Client: The site I'm interested in has a phenylalanine on a strand, with glutamates close by. The target is a Lar family restriction alleviation protein from Streptomycetaceae, and the binder is a nanobody.

Target sequence: MTRTPRPGARCPVCGLDQGFDPWGSDGLTPSFAICSCCFIEFGYEDASNAGVMTARAAWIEAGCPWRGSVSERPAAWDPQVQLIDSLKLP

Starting nanobody: QVQLVESGGGLVQAGGSLTLSCVASGRTDIIRRMGWFRQAPGKEREFVAAIRWIGDRTNYADSVKGRFTISRDDAKNTVYLQMNSLKPEETAVYYCAADRGYSGAYVEEGYEYWGQGTQVTVSS

Modelled complex:
Amino acid sequence: MTRTPRPGARCPVCGLDQGFDPWGSDGLTPSFAICSCCFIEFGYEDASNAGVMTARAAWIEAGCPWRGSVSERPAAWDPQVQLIDSLKLP
Amino acid sequence: QVQLVESGGGLVQAGGSLTLSCVASGRTDIIRRMGWFRQAPGKEREFVAAIRWIGDRTNYADSVKGRFTISRDDAKNTVYLQMNSLKPEETAVYYCAADRGYSGAYVEEGYEYWGQGTQVTVSS
């Protein structure tokens, strides 16, 4: 069985920088944290490449929303910028 | 800045049922998961069940699967734990907990906000 490593601090779906590595330093250990932008749970929606593609397509179709609370949203956050960041994901 | 208040604890005979409630207040917009933990006398606090605040995912400790059901009422900012077929070893203080989704969904270290607890006593 081949697992896809997910290194780095960016959400695999929307590209939001989490400020920590949601899949750990090895990219294989899910944190089960929830992304404040797209609301996926690291270890669930992003556990397979098909899951990432499904969640990203749904988030984009909804207009790239910030799904978390407005109080947690960076003041300069913008959905078009977030979309561009998501397109840079592998 | 989140307050959690449990209710519904009490004395019940083995095989009986009980429903616990936990009302959240304050900055409830930042809650991502709510759950229940329990602590029996002389034991460490253990995970019982959790529910995502938004979405439908629930999780249960193996020892309670099929007997306990966690649910929520979004309009009341309330989470419920329906406990059926109760056993004497489930006598414990039951705690409501909430987290902001930062990590550790199924262990107590992952939860930032805690209620004061409600006693459940299951008699033989």

Consultant: That is target F39, counting sequentially along each chain rather than by an antibody scheme. Every structure and outcome here is computed, not measured. At the start, binder R32 and I54 rest against F39. Binder R33, R52 and R57 form salt bridges with target E41, while R32 and R100 pair with target E72. Each round edits the working design, the best so far.

Client: Could R32→Y, in CDR1, cost the binder some of its grip?

Consultant: No, the predicted grip tightens. The arginine's salt bridge to target E72 goes, but the tyrosine keeps the F39 contact and adds packing on target I34, S36, G68 and S69. It also hydrogen-bonds to S36 and the S69 backbone. A ring with a polar tip seems to suit this partly greasy, partly polar patch. Y32 enters the working design.

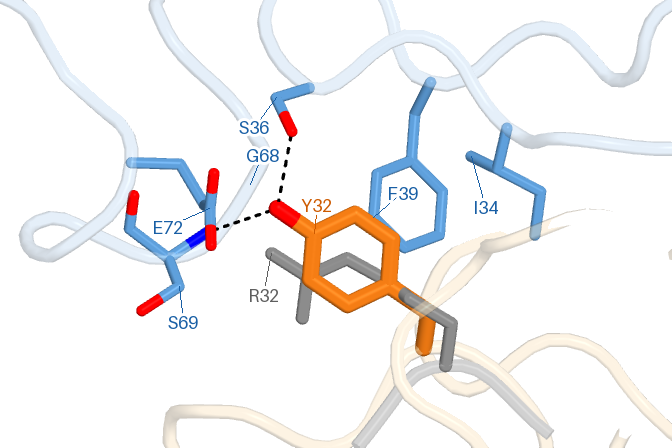
R32→Y, with the old side chain gray, the new one orange, and target I34, S36, F39, G68, S69 and E72 blue. These views use one predicted model apiece and draw its polar contacts as dashes; the description keeps to bonds found in a majority of the models.

Client: Does R52→Y, in CDR2, enhance binding?

Consultant: No, it sharply reduces predicted binding, and no reliable pose emerges. R52 packs on target I34 and F39, hydrogen-bonds to the F39 backbone and pairs with E45. Tyrosine could offer packing, but has no positive charge for that acidic surface.

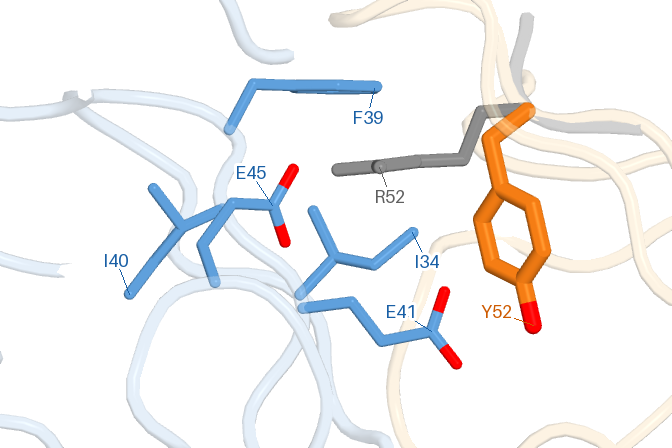
R52→Y laid onto the earlier pose, near target I34, F39, E41 and E45.

Client: What's your verdict on R57→I, also in CDR2: help, hindrance or neither?

Consultant: A major hindrance in the model, which cannot place the binder with confidence. In the working design, R57 just lies against target Y44. Its charge near E41 and E45 may matter too, as may a reach that short, branched isoleucine lacks.

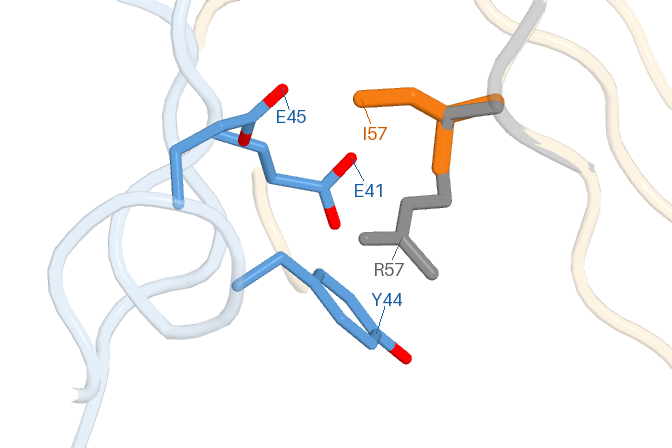
R57→I laid onto the earlier pose, near target E41, Y44 and E45.

Client: Is I54→D, in the same loop, likely to strengthen binding?

Consultant: No, it's predicted to be about neutral. Isoleucine touches target F39 and R67, and aspartate keeps only F39. Elsewhere, binder R57 gains a bridge to target E41 while N59 loses touch with target Y44, so the shifts may offset each other. I54 stays.

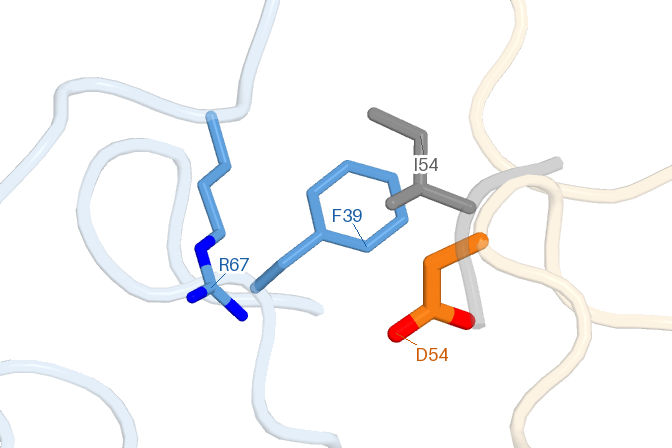
I54→D beside target F39 and R67.

Client: What is the impact of Y32→R together with I54→F?

Consultant: Predicted binding strength decreases. R32 recovers the bridge to target E72 but gives up the tyrosine's contacts with S36, G68 and S69. F54 touches target F39 but not R67. Undoing the first round is a plausible cause, though the phenylalanine's share can't be separated out.

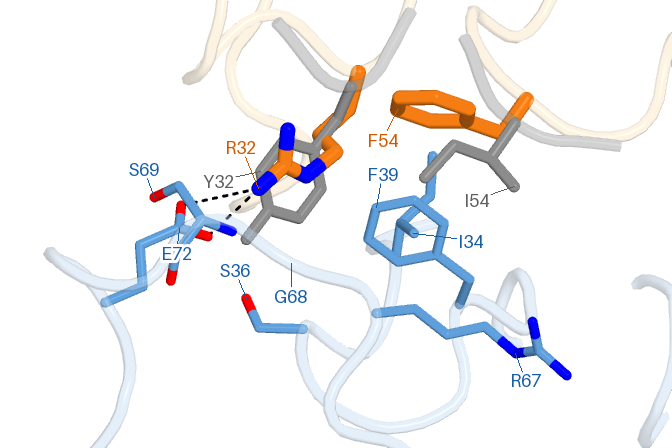
Y32→R and I54→F among target I34, S36, F39, R67, S69 and E72.

Client: Does Y32→W with Y106→R, in CDR3, make this a better binder?

Consultant: No, a far worse one by prediction, with no dependable pose. Tryptophan is bulkier than Y32 and lacks its hydroxyl. Binder Y106 packs on target F32 and Y44 and hydrogen-bonds to E41, and arginine there would put another positive charge among several. Either edit could be responsible.

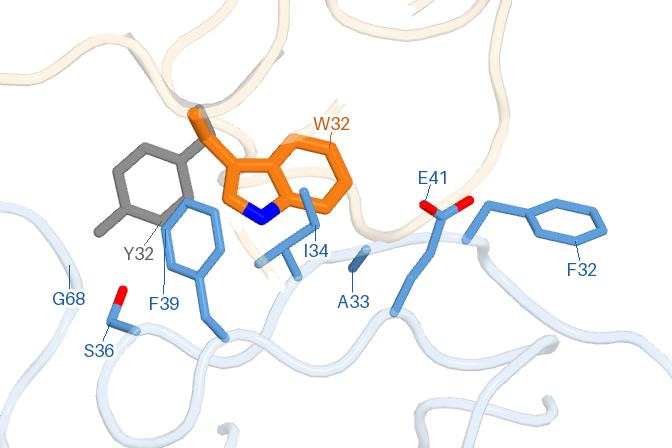
Y32→W laid onto the earlier pose, near target I34, S36, F39 and G68.

Client: Could D29→F in CDR1, paired with Y106→R, loosen the grip?

Consultant: Yes, the modelled grip loosens greatly, and the binder's placement is uncertain. Binder D29 only grazes target S69, whereas Y106 has both ring packing and a hydrogen bond to lose. Y106→R is common to this round and the previous one, which makes it a suspect, but it never appears alone.

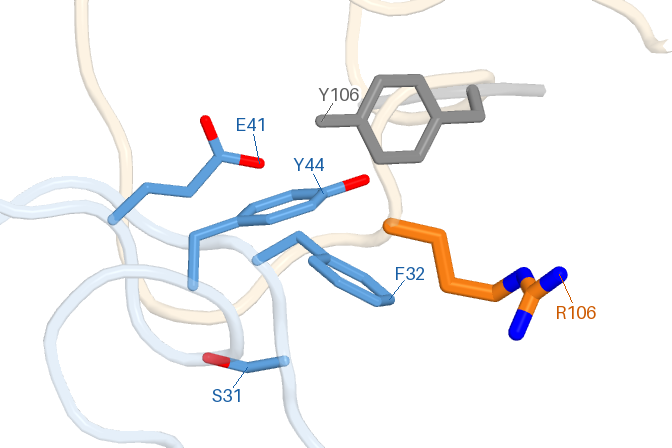
Y106→R laid onto the earlier pose, near target S31, F32, E41 and Y44.

Client: Does R52→N enhance binding?

Consultant: No, predicted binding drops steeply, with no trustworthy pose. Asparagine can hydrogen-bond, but it is short and neutral. Since tyrosine also fares badly here, I infer that the position needs arginine's combination of length and charge to span target I34, F39 and E45.

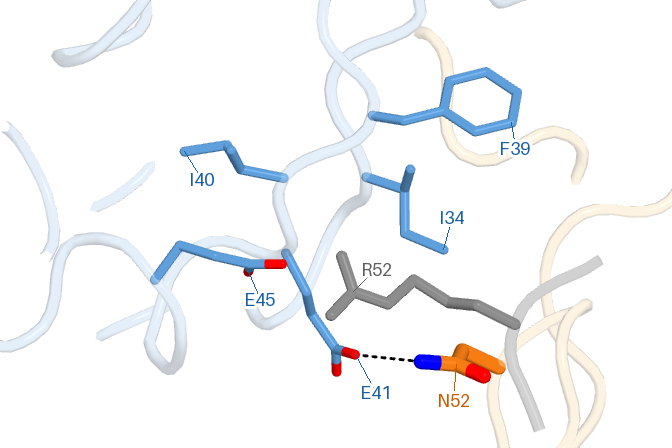
R52→N beside target I34, F39, E41 and E45.

Client: And your verdict on I30→L in CDR1 with S103→G in CDR3?

Consultant: A predicted help. Binder I30 packs on target S69 and S103 on target S31, and both replacements make only glancing contact there. Binder R57 gains a bridge to target E41, while N59 leaves target Y44. These contacts don't clearly explain the gain. Glycine may let CDR3 settle differently, but neither edit can take the credit alone. Both join the working design.

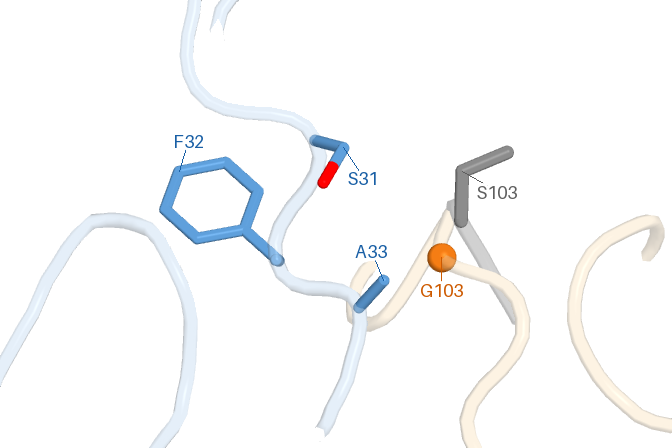
S103→G beside target S31, F32 and A33.

Client: Is L30→S with Y32→M likely to strengthen binding?

Consultant: No, it's expected to weaken it substantially. Methionine still packs on target I34, S36 and F39, but loses G68, S69 and both of the tyrosine's hydrogen bonds. Binder S30 merely brushes target S69, and R52 loses a bridge to target E41. This hints that greasy packing alone is insufficient at binder position 32, though the serine may contribute.

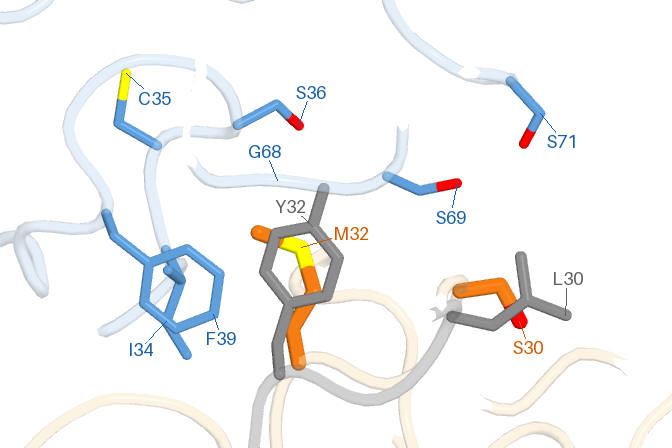
L30→S and Y32→M near target I34, S36, F39, G68, S69 and S71.

Client: What does I54→R with R57→N do to binding strength?

Consultant: It falls a long way in the prediction, and no convincing pose remains. Binder R57 now both bridges to target E41 and lies on Y44, and asparagine has neither its charge nor its reach. The new R54 would also sit near target R67, where like charges could repel.

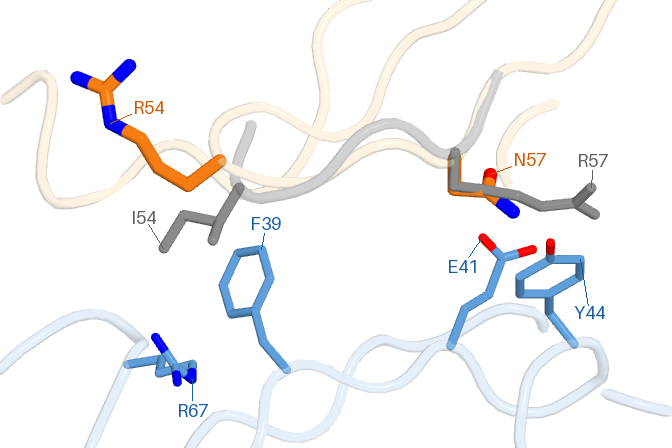
I54→R and R57→N laid onto the earlier pose, near target F39, E41, Y44 and R67.

Client: Does R27→Y with D29→T, both in CDR1, make a better binder?

Consultant: No, the model rates it much worse and finds no firm pose. Binder R27 has no stable target contact, and D29 hardly reaches target S69, so lost contacts don't explain this. An altered loop shape is one possibility.

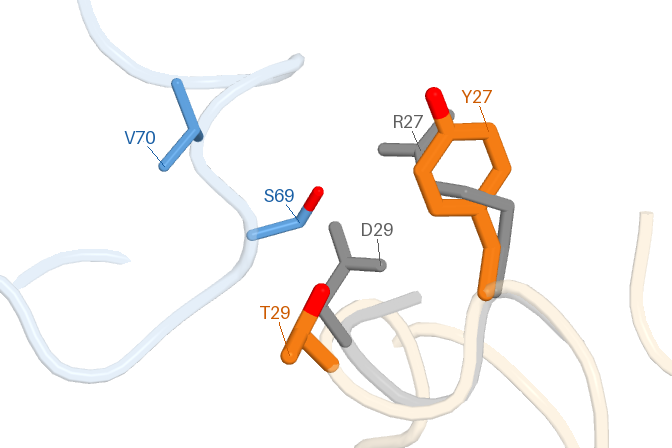
R27→Y and D29→T laid onto the earlier pose, near target S69 and V70.

Client: Could R57→K cost the binder some grip?

Consultant: Yes, a great deal of its predicted grip, leaving no reliable pose. Lysine keeps the charge, so charge alone appears insufficient. Arginine's flat guanidinium group can lie against target Y44 while pairing with E41, a dual role that lysine, isoleucine and asparagine would all struggle to fill.

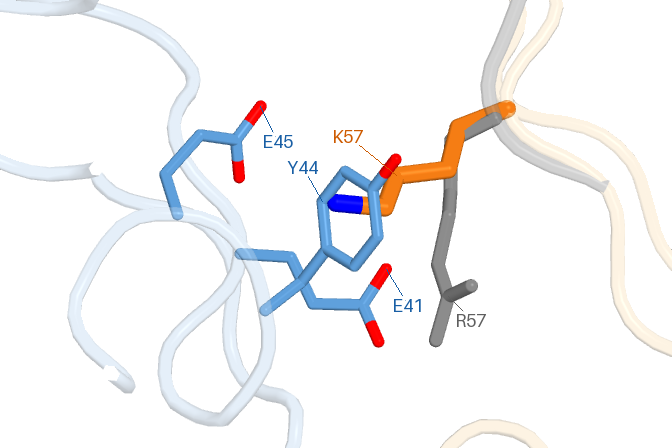
R57→K laid onto the earlier pose, near target E41, Y44 and E45.

Client: Does R27→G enhance binding?

Consultant: No, predicted binding is essentially unaltered. Neither residue holds a lasting contact with the target, though binder D29 picks up a hydrogen bond to target S69. So the earlier R27→Y and D29→T result probably reflects what was introduced, or the loss of D29, more than the missing arginine. The working design keeps R27.

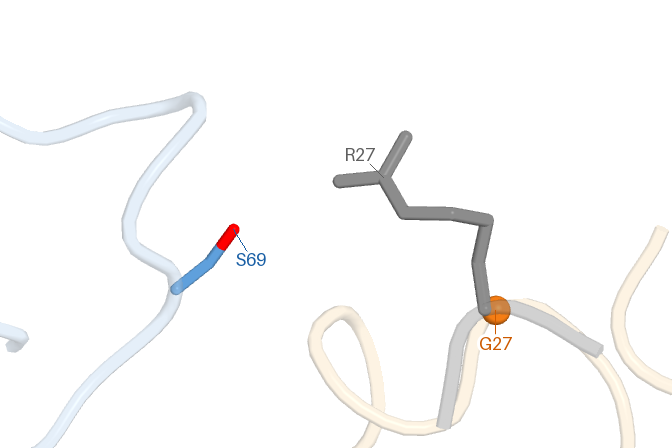
R27→G near target S69.

Client: Is G104→S, in CDR3, a help, a hindrance or neither?

Consultant: A help, the model says. Glycine makes a backbone-to-backbone hydrogen bond with target S31. Serine instead packs on target F32, a contact that binder Y106 gives up. That trade is not an obvious gain, though a less flexible residue might steady the loop. S104 is carried forward.

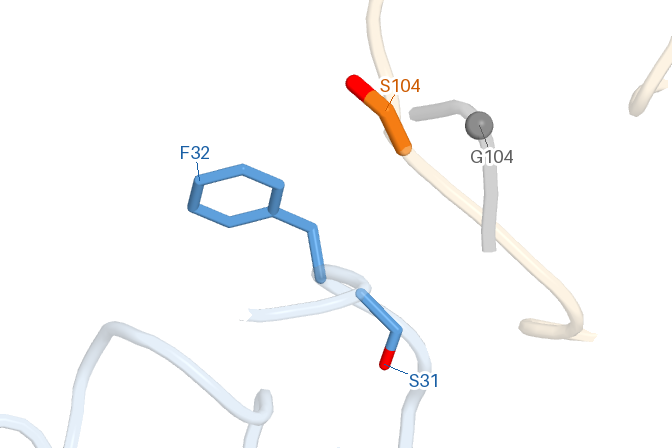
G104→S beside target S31 and F32.

Client: Is V107→N, further along CDR3, likely to strengthen binding?

Consultant: No, it's predicted to make little difference. Neither valine nor asparagine engages the target consistently, which probably explains why swapping greasy for polar is tolerated. V107 stays.

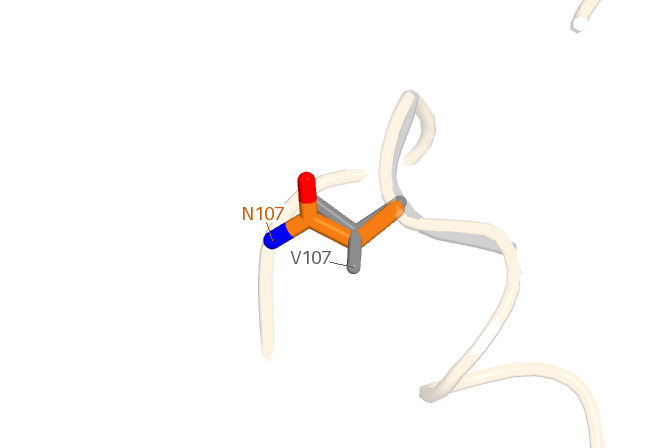
V107→N, with no target residue close enough to be drawn.

Client: What is the impact of R100→L, in CDR3?

Consultant: Computed binding strength decreases sharply, and the pose becomes uncertain. Binder R100 hydrogen-bonds to S71 and bridges to E72 on the target's helix. Leucine's side chain can do neither, and would put hydrocarbon against a polar surface.

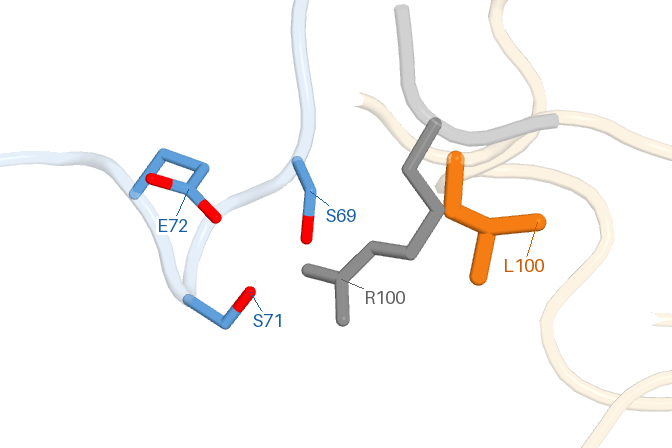
R100→L laid onto the earlier pose, near target S69, S71 and E72.

Client: Does R100→Q make this a better binder?

Consultant: No, a worse one in the prediction, though less so than with leucine. Glutamine holds on to neither target S71 nor E72, and binder Y102 comes to rest against E72. A polar residue seems easier to accommodate here, but apparently can't replace the salt bridge.

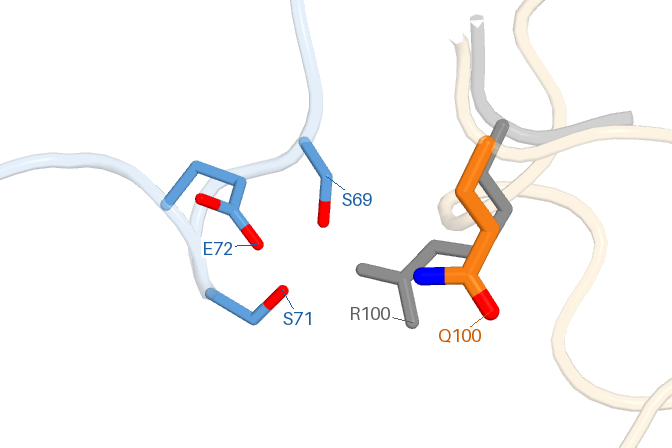
R100→Q near target S69, S71 and E72.

Client: Could R33→S in CDR1, with G103→Y, cost the binder its grip?

Consultant: Yes, the predicted grip is much weaker, with no credible pose. Binder R33 hydrogen-bonds to the target F32 backbone, packs on I34 and bridges to E41, and serine is too short to do all that. Tyrosine might also crowd target S31, F32 and A33, which G103 only skims. The two effects can't be told apart.

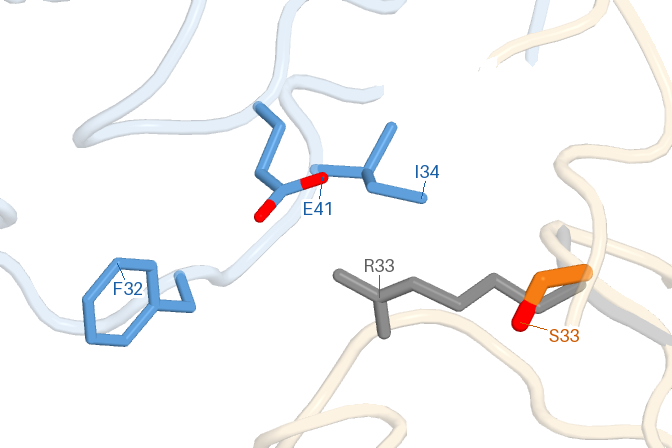
R33→S laid onto the earlier pose, near target F32, I34 and E41.

Client: Which design comes out best overall?

Consultant: The one carrying I30→L, R32→Y, S103→G and G104→S. It is predicted to bind far better than the start, with a confidently modelled interface.

Final sequence: QVQLVESGGGLVQAGGSLTLSCVASGRTDLIYRMGWFRQAPGKEREFVAAIRWIGDRTNYADSVKGRFTISRDDAKNTVYLQMNSLKPEETAVYYCAADRGYGSAYVEEGYEYWGQGTQVTVSS

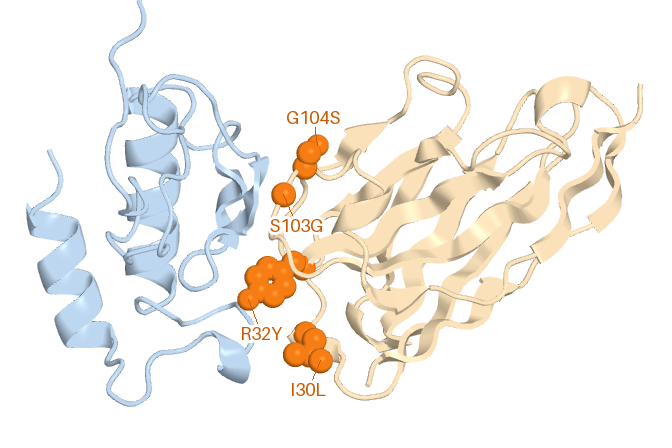
The whole final complex, with the target pale blue, the binder pale orange and the side chains that differ from the start as orange spheres.

Client: So what does this target want from a binder?

Consultant: The predictions favor arginines facing its glutamates: binder R33, R52 and R57 at target E41, R52 also at E45, and R100 at E72. Shape seems to count as well as charge, since even lysine falls short at 57. The evidence for R33 rests on its contacts and one paired edit.

They favor tyrosine at binder position 32, with its ring on target I34 and F39 and hydrogen bonds to S36 and S69. Binder W53 and I54 add packing on F39. In CDR3, binder G101 pairs backbones with target I34, Y102 hydrogen-bonds to target E72, and small residues suit 103 and 104, with serine preferred over glycine against target F32.

They argue against replacing those arginines or Y32, and suggest caution with Y106→R and with bulky residues at binder positions 27, 29 and 103, all seen only in pairs. Glycine at 27, aspartate at 54 and asparagine at 107 are each tolerated, without predicted gain.